The target is the anti-sigma regulatory factor (Ser/Thr protein kinase) of Streptomyces misionensis.

Target sequence: MESAAVIAPVLREIPMDLPADPSAARLARIQARTVLTRLGWPGDQHLAIDILHALVDNAIEHGLTQEADGQCITACLSVTEAHELLIDVRDPAPSFPQFEEAKAGQLGRGLWDVVRQGAELTWFVTPNFTGKTVRAIVRAERERVGL

Starting minibinder: HPLTPEEKAAVEALYLRAIRLFRRAYEQLQRAIRAARGETGDSPADIPEFFRRFDRYLRQGRALAERIARLLERSSLRNLRYNIERLLRLAAEQ

Co-folded model of the target and the binder:
Amino acid sequence: MESAAVIAPVLREIPMDLPADPSAARLARIQARTVLTRLGWPGDQHLAIDILHALVDNAIEHGLTQEADGQCITACLSVTEAHELLIDVRDPAPSFPQFEEAKAGQLGRGLWDVVRQGAELTWFVTPNFTGKTVRAIVRAERERVGL
Amino acid sequence: HPLTPEEKAAVEALYLRAIRLFRRAYEQLQRAIRAARGETGDSPADIPEFFRRFDRYLRQGRALAERIARLLERSSLRNLRYNIERLLRLAAEQ
Repeated sequence: MESAAVIAPVLREIPMDLPADPSAARLARIQARTVLTRLGWPGDQHLAIDILHALVDNAIEHGLTQEADGQCITACLSVTEAHELLIDVRDPAPSFPQFEEAKAGQLGRGLWDVVRQGAELTWFVTPNFTGKTVRAIVRAERERVGL
Repeated sequence: HPLTPEEKAAVEALYLRAIRLFRRAYEQLQRAIRAARGETGDSPADIPEFFRRFDRYLRQGRALAERIARLLERSSLRNLRYNIERLLRLAAEQ
């Protein structure tokens, strides 16, 4: 069973457009508390914001292309019928060849920290083939070890 | 079965080629749709050529994705396998 392929239906989603520059993570963090409140997320908001920050930093550091003038990064926070929070960051790079290495901490600790905090992490190509989404899944009913 | 570094690099190169082919197919399909709607300067007389290009790119991309799927059978690269299956699903929906 591929866990990345099975997500309950999304109830609500709220997108955030972000600049394709180093300010993106700070801007995402500023918006995220209001977005999480509007979604009614009952879990730890600080955890969700820290995960969002890590995913946005990843997109800025690794997800921009050399040919992408006018690039943008899109974040989206969603809640599902199974009380899952989906933290999505879309960037214009259509693959993630070092994904497993990044999760293991070999490319810095951003995505390693996401996995250690208990989030499930995956990526998938966008429907128009121009980029990818990196997704963290935070499940409200999952045990959060030492959090 | 883990892939060697050389095998992993080869699979990634094939994946990027497949992505480019599917992107080109998608662009031709969108071009045909917009021409049919009168939303661009393209002549409706060119729509059959846009569909022929779409079909060609889609076939090439699918063949490449199927090669990658065979190379990744039983591999530990779960997320890449998922994305290859996703490319094939998206292609089938065209």

All structures and outcomes here are computed predictions, untested in the laboratory.

## Candidate 1: R74G

The loop mutation R74G is predicted to stabilize the complex. Neither arginine nor glycine makes a lasting contact with the target, so the interface does not explain the gain. Glycine may simply suit the loop's backbone shape. This candidate becomes the parent, the design on which further mutations are made.

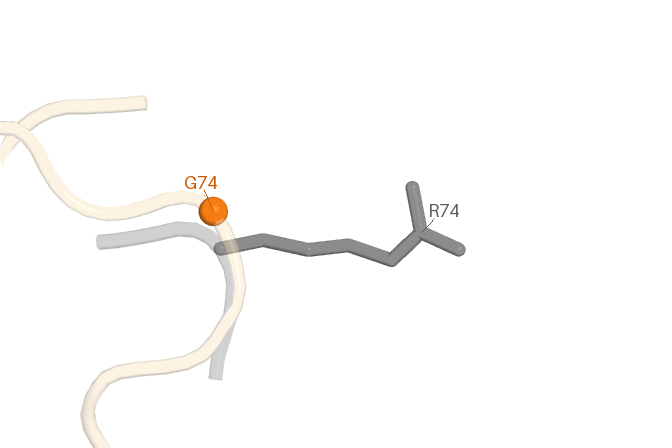
R74G, with the old side chain in gray and the new residue in orange; target residues, blue in close-ups, are too distant to appear here. Throughout, dashed lines are the polar contacts of just the one model drawn; the description keeps to bonds found in a majority of the models.

## Candidate 2: Y15F, L58A, E85A

Combining Y15F in helix 1, L58A in helix 2 and E85A in helix 3 is expected to enhance affinity. Without the hydroxyl, Phe15 loses a hydrogen bond to the backbone of target Pro94 but still rests against Ser95 and Trp123. Positions 58 and 85 stay clear of the target, while binder Leu87 and Leu90 newly reach target Val125 and Pro127, respectively. This nonpolar contact may outweigh the lost hydrogen bonding, though no single mutation can be credited. All three are kept.

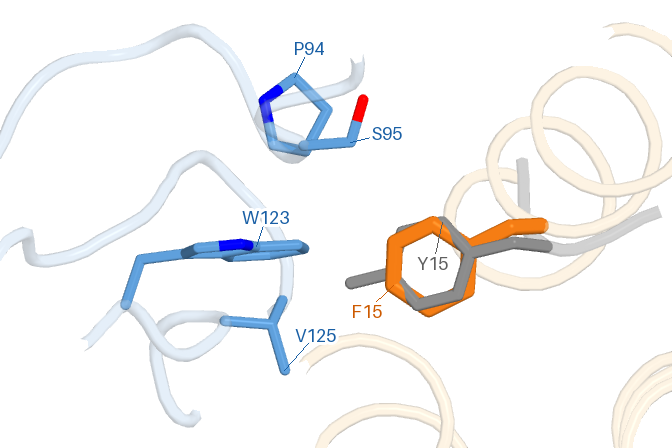
Y15F beside target Pro94, Ser95, Trp123 and Val125.

## Candidate 3: F22W, L87A

F22W in helix 1, paired with L87A in helix 3, is predicted to destabilize the complex severely. Trp22 still meets target Phe129, but Ala87 only grazes Val125 and Phe129, which leucine covered. Binder Arg23 and Tyr26 also lose hold of that ring. An underfilled hydrophobic patch is a likely cause, although the bulky tryptophan could contribute. The parent stays.

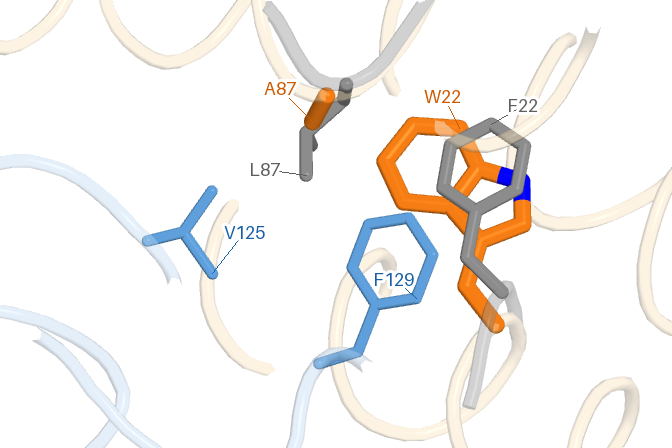
L87A and F22W with target Val125 and Phe129.

## Candidate 4: K8R, F15L, L16E

With K8R, F15L and L16E in helix 1, expected affinity is essentially unchanged. Arg8 preserves the salt bridge to target Glu101. Leu15 keeps target Trp123 but lets go of Ser95, which now forms a hydrogen bond with binder Glu16. These changes may offset one another, and none is retained.

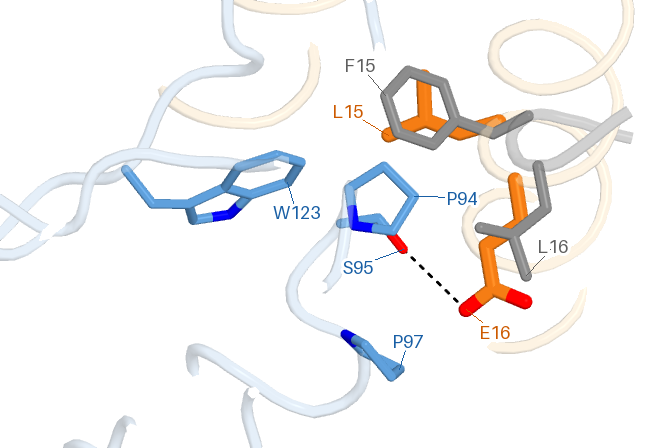
F15L and L16E near target Pro94, Ser95, Pro97 and Trp123.

## Candidate 5: R86K

On its own, R86K in helix 3 is expected to reduce affinity sharply. Arg86 lies along target Phe124 and Val125 and donates a hydrogen bond to the Val125 backbone, whereas lysine keeps only the Phe124 contact. Both are positive, so arginine's reach and flat, hydrogen-bonding guanidinium group probably matter more than charge. Arg86 remains.

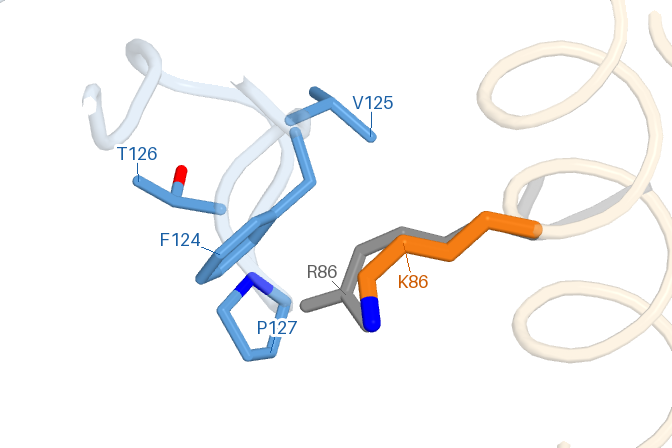
R86K alongside target Phe124, Val125, Thr126 and Pro127.

## Candidate 6: F22L, S76N, R78L

This candidate joins F22L with S76N in a loop and R78L in helix 3, and the complex is predicted to be about as stable as before. Leu22 maintains the contact with target Phe129, suggesting that an aromatic ring is optional here. Position 76 stays off the interface, and Leu78 leans on target Glu2, which arginine only brushed. The mutations are set aside.

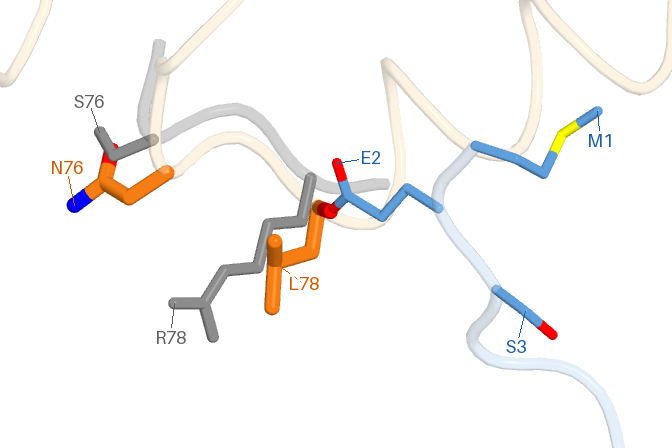
R78L and S76N, shown with target Met1, Glu2 and Ser3.

## Candidate 7: N79H

N79H, in helix 3, has little effect on predicted affinity. Like asparagine, histidine sits against target Phe99 and Trp123 and hydrogen-bonds to Thr122, although the bond to Trp123 disappears. That bond may therefore be dispensable. The parent is unchanged.

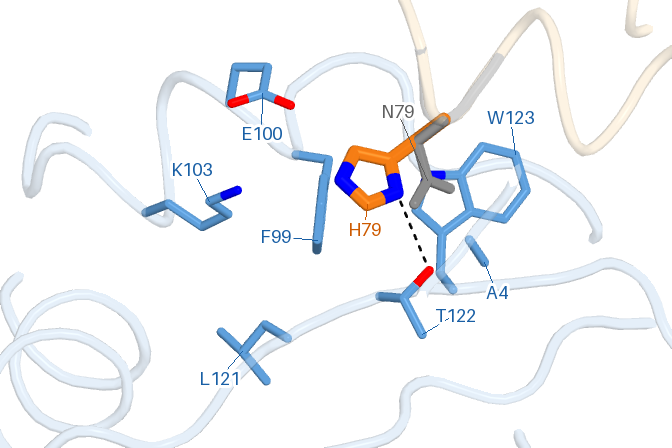
N79H among target Phe99, Glu100, Thr122 and Trp123.

## Candidate 8: I19V, N79D

Together, I19V in helix 1 and N79D are predicted to stabilize the complex. The smaller Val19 still touches target Pro94 and Phe129. Asp79 retains the hydrogen bond to target Thr122 and the contacts with Phe99 and Trp123, despite bringing its negative charge near Glu100.

Elsewhere, binder Arg81 gains a salt bridge to target Glu2, binder Leu80 meets target Trp123, and binder Glu12 bonds to the backbone of target Gln98. These additions may explain the gain, but the two mutations' effects cannot be separated. This candidate is the new parent.

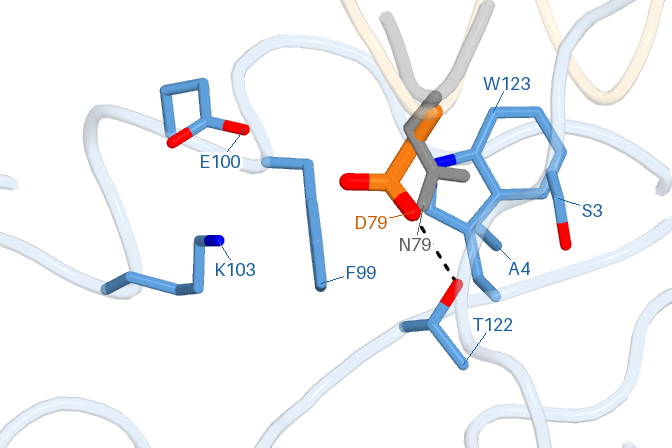
N79D surrounded by target Phe99, Glu100, Lys103, Thr122 and Trp123.

## Candidate 9: L16M, N83Q

Introducing L16M in helix 1 and N83Q in helix 3 is expected to reduce affinity greatly. Met16 touches target Pro94 just as leucine did. Asn83, however, hydrogen-bonds to the backbone of target Trp123 and Val125, and Gln83 loses both the Val125 bond and the contact with Phe124. Binder Asp79 also gives up its bond to target Thr122. Glutamine's extra methylene plausibly spoils the fit to this strand. Neither mutation is kept.

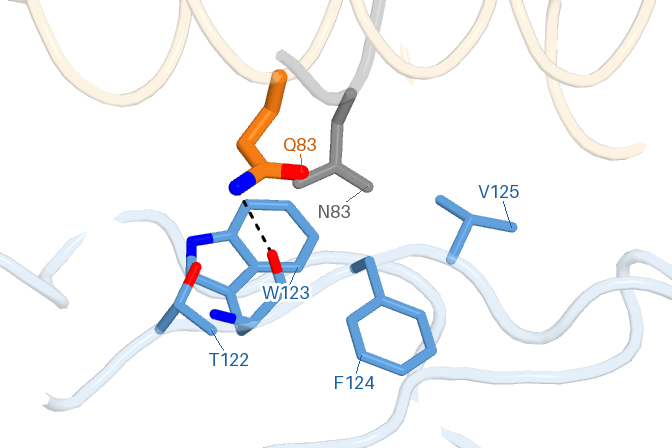
N83Q against target Thr122, Trp123, Phe124 and Val125.

## Candidate 10: R81H, L87V

The helix 3 pair R81H and L87V is predicted to destabilize the complex substantially. His81 forfeits arginine's salt bridge to target Glu2. Val87 still reaches target Val125 and Phe129, but valine is shorter than leucine and less suited to a helix. Either mutation could be responsible, though the result echoes the earlier shortening at position 87. The parent stands.

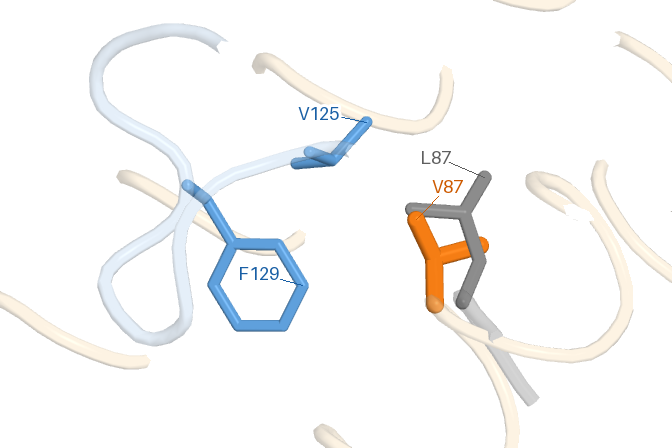
L87V facing target Val125 and Phe129.

## Candidate 11: F22Y

F22Y leaves expected affinity about where it was. The ring still lies against target Phe129, and the added hydroxyl finds no steady partner on the target, which probably explains the neutral result. Phe22 stays.

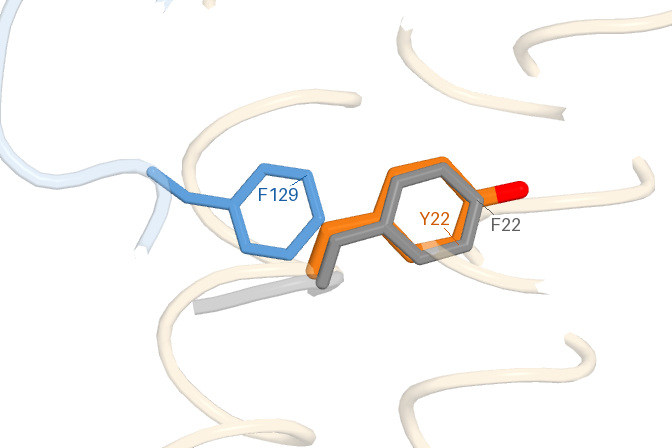
F22Y next to target Phe129.

## Candidate 12: F15P, V19N, Y82R

F15P and V19N in helix 1, with Y82R in helix 3, are predicted to destabilize the complex drastically. The binder can no longer be placed reliably, so its new contacts are unknown. In the parent, Phe15 and Val19 cover target Pro94, Ser95, Trp123 and Phe129, while binder Tyr82 spans target Glu2, Ser3, Ala4 and Phe124. Proline may distort the helix, and the polar replacements may weaken packing. All three are discarded.

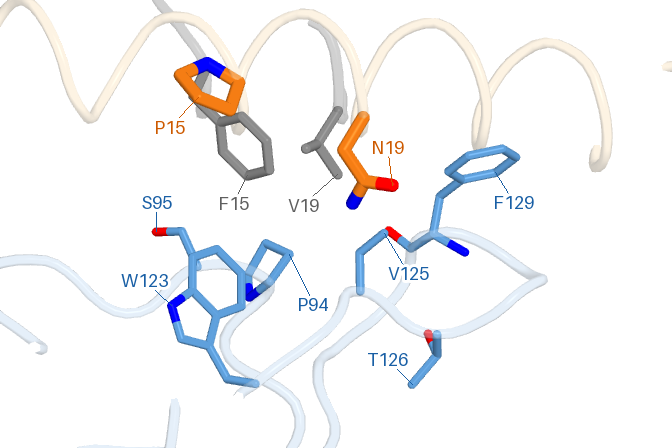
V19N and F15P laid onto the parent's pose, near target Pro94, Ser95, Trp123 and Phe129.

## Candidate 13: F15Y, R78N, R86K

When the reversion F15Y accompanies R78N and R86K, the set is expected to reduce affinity steeply. Tyr15 recovers its hydrogen bond to the backbone of target Pro94, but Asn78 and Lys86 lose the arginines' backbone bonds to target Ala4 and Val125, respectively. Since R86K alone already carries a large penalty, it could account for much of this one. The parent is retained.

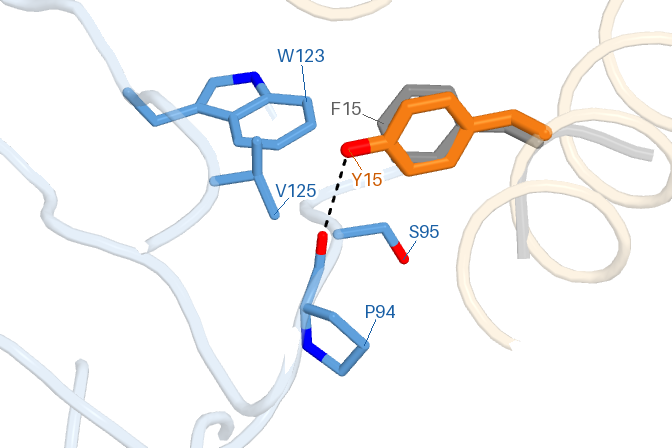
F15Y with target Pro94, Ser95, Trp123 and Val125.

## Candidate 14: N83Y

The single mutation N83Y is predicted to destabilize the complex strongly. Tyrosine presses against target Phe99 and Trp123 but makes none of asparagine's bonds to the strand backbone. Nearby, binder Asp79 loses its contact with target Phe99 and its bond to Thr122. As with glutamine, a larger side chain seems unable to replace a short, well-placed amide. Asn83 is preserved.

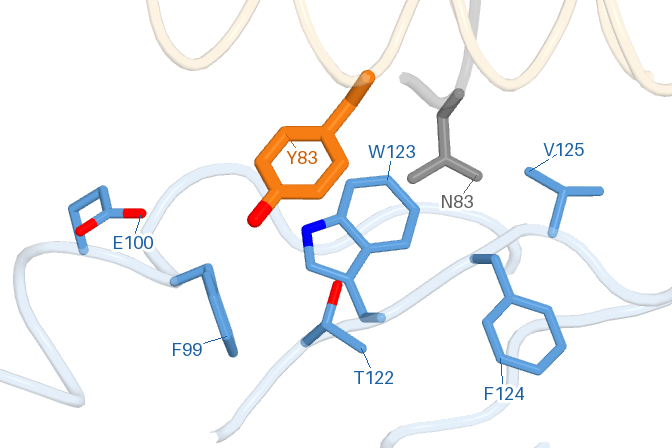
N83Y amid target Phe99, Thr122, Trp123, Phe124 and Val125.

## Candidate 15: Y26E, D79N

Y26E in helix 1, combined with the reversion D79N, is expected to reduce affinity. Tyr26 rests on target Asn128 and Phe129, whereas Glu26 merely skims Phe129. Asn79 keeps aspartate's contacts and removes the like-charge pairing with target Glu100. Lost aromatic packing is the more visible explanation, but the reversion may also undo part of candidate 8's gain. Both mutations are dropped.

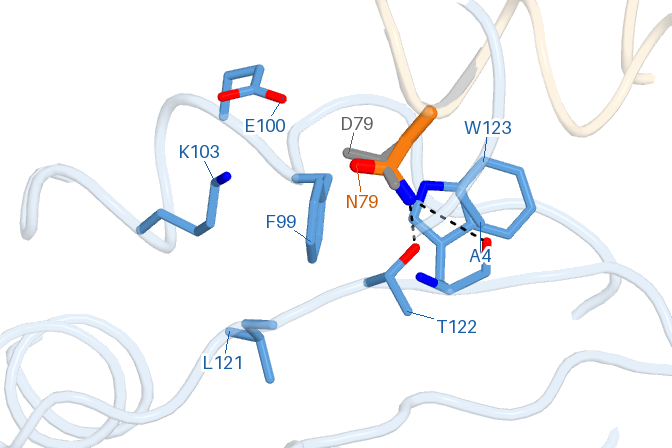
D79N near target Phe99, Glu100, Thr122 and Trp123.

## The resulting design

Candidate 8 is the best overall. It carries Y15F, I19V, L58A, R74G, N79D and E85A, which together are expected to enhance affinity greatly over the starting design.

Final sequence: HPLTPEEKAAVEALFLRAVRLFRRAYEQLQRAIRAARGETGDSPADIPEFFRRFDRYARQGRALAERIARLLEGSSLRDLRYNIARLLRLAAEQ

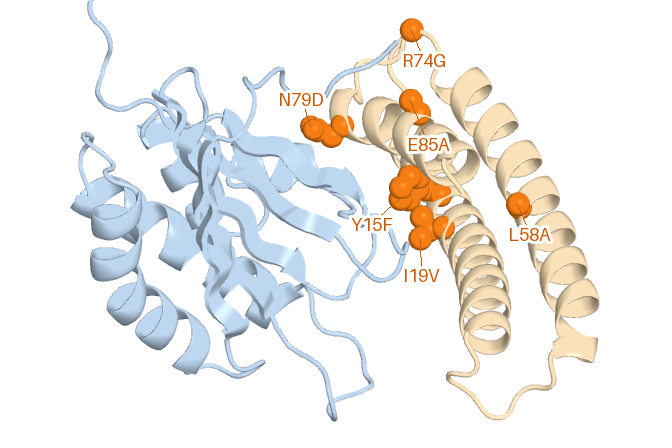
The final complex, with the target in pale blue, the binder in pale orange and the side chains that differ from the start as orange spheres.

## What this target wants

The predictions favor a binder that hydrogen-bonds to the target's strand backbone at Trp123 and Val125 and covers the nonpolar surface around it. The clearest preferences, each supported by a single mutation, are for the short amide of binder Asn83 and the guanidinium of Arg86.

Around them, the favored binder has a hydrophobic side chain at position 15 against target Trp123, and Val19, Phe22, Tyr26, Leu87 and Leu90 gathered around target Phe129. Position 22 appears to accept leucine or tyrosine too. Position 79 accommodates aspartate, asparagine or histidine, each bonding to target Thr122, and the salt bridge from binder Arg81 to target Glu2 may add support.

The predictions argue against enlarging position 83 or putting lysine at 86. Less certainly, because these mutations come in combinations, they also disfavor shrinking Leu87, replacing Tyr26 with an acid, and placing proline or a small polar residue in the hydrophobic face of helix 1.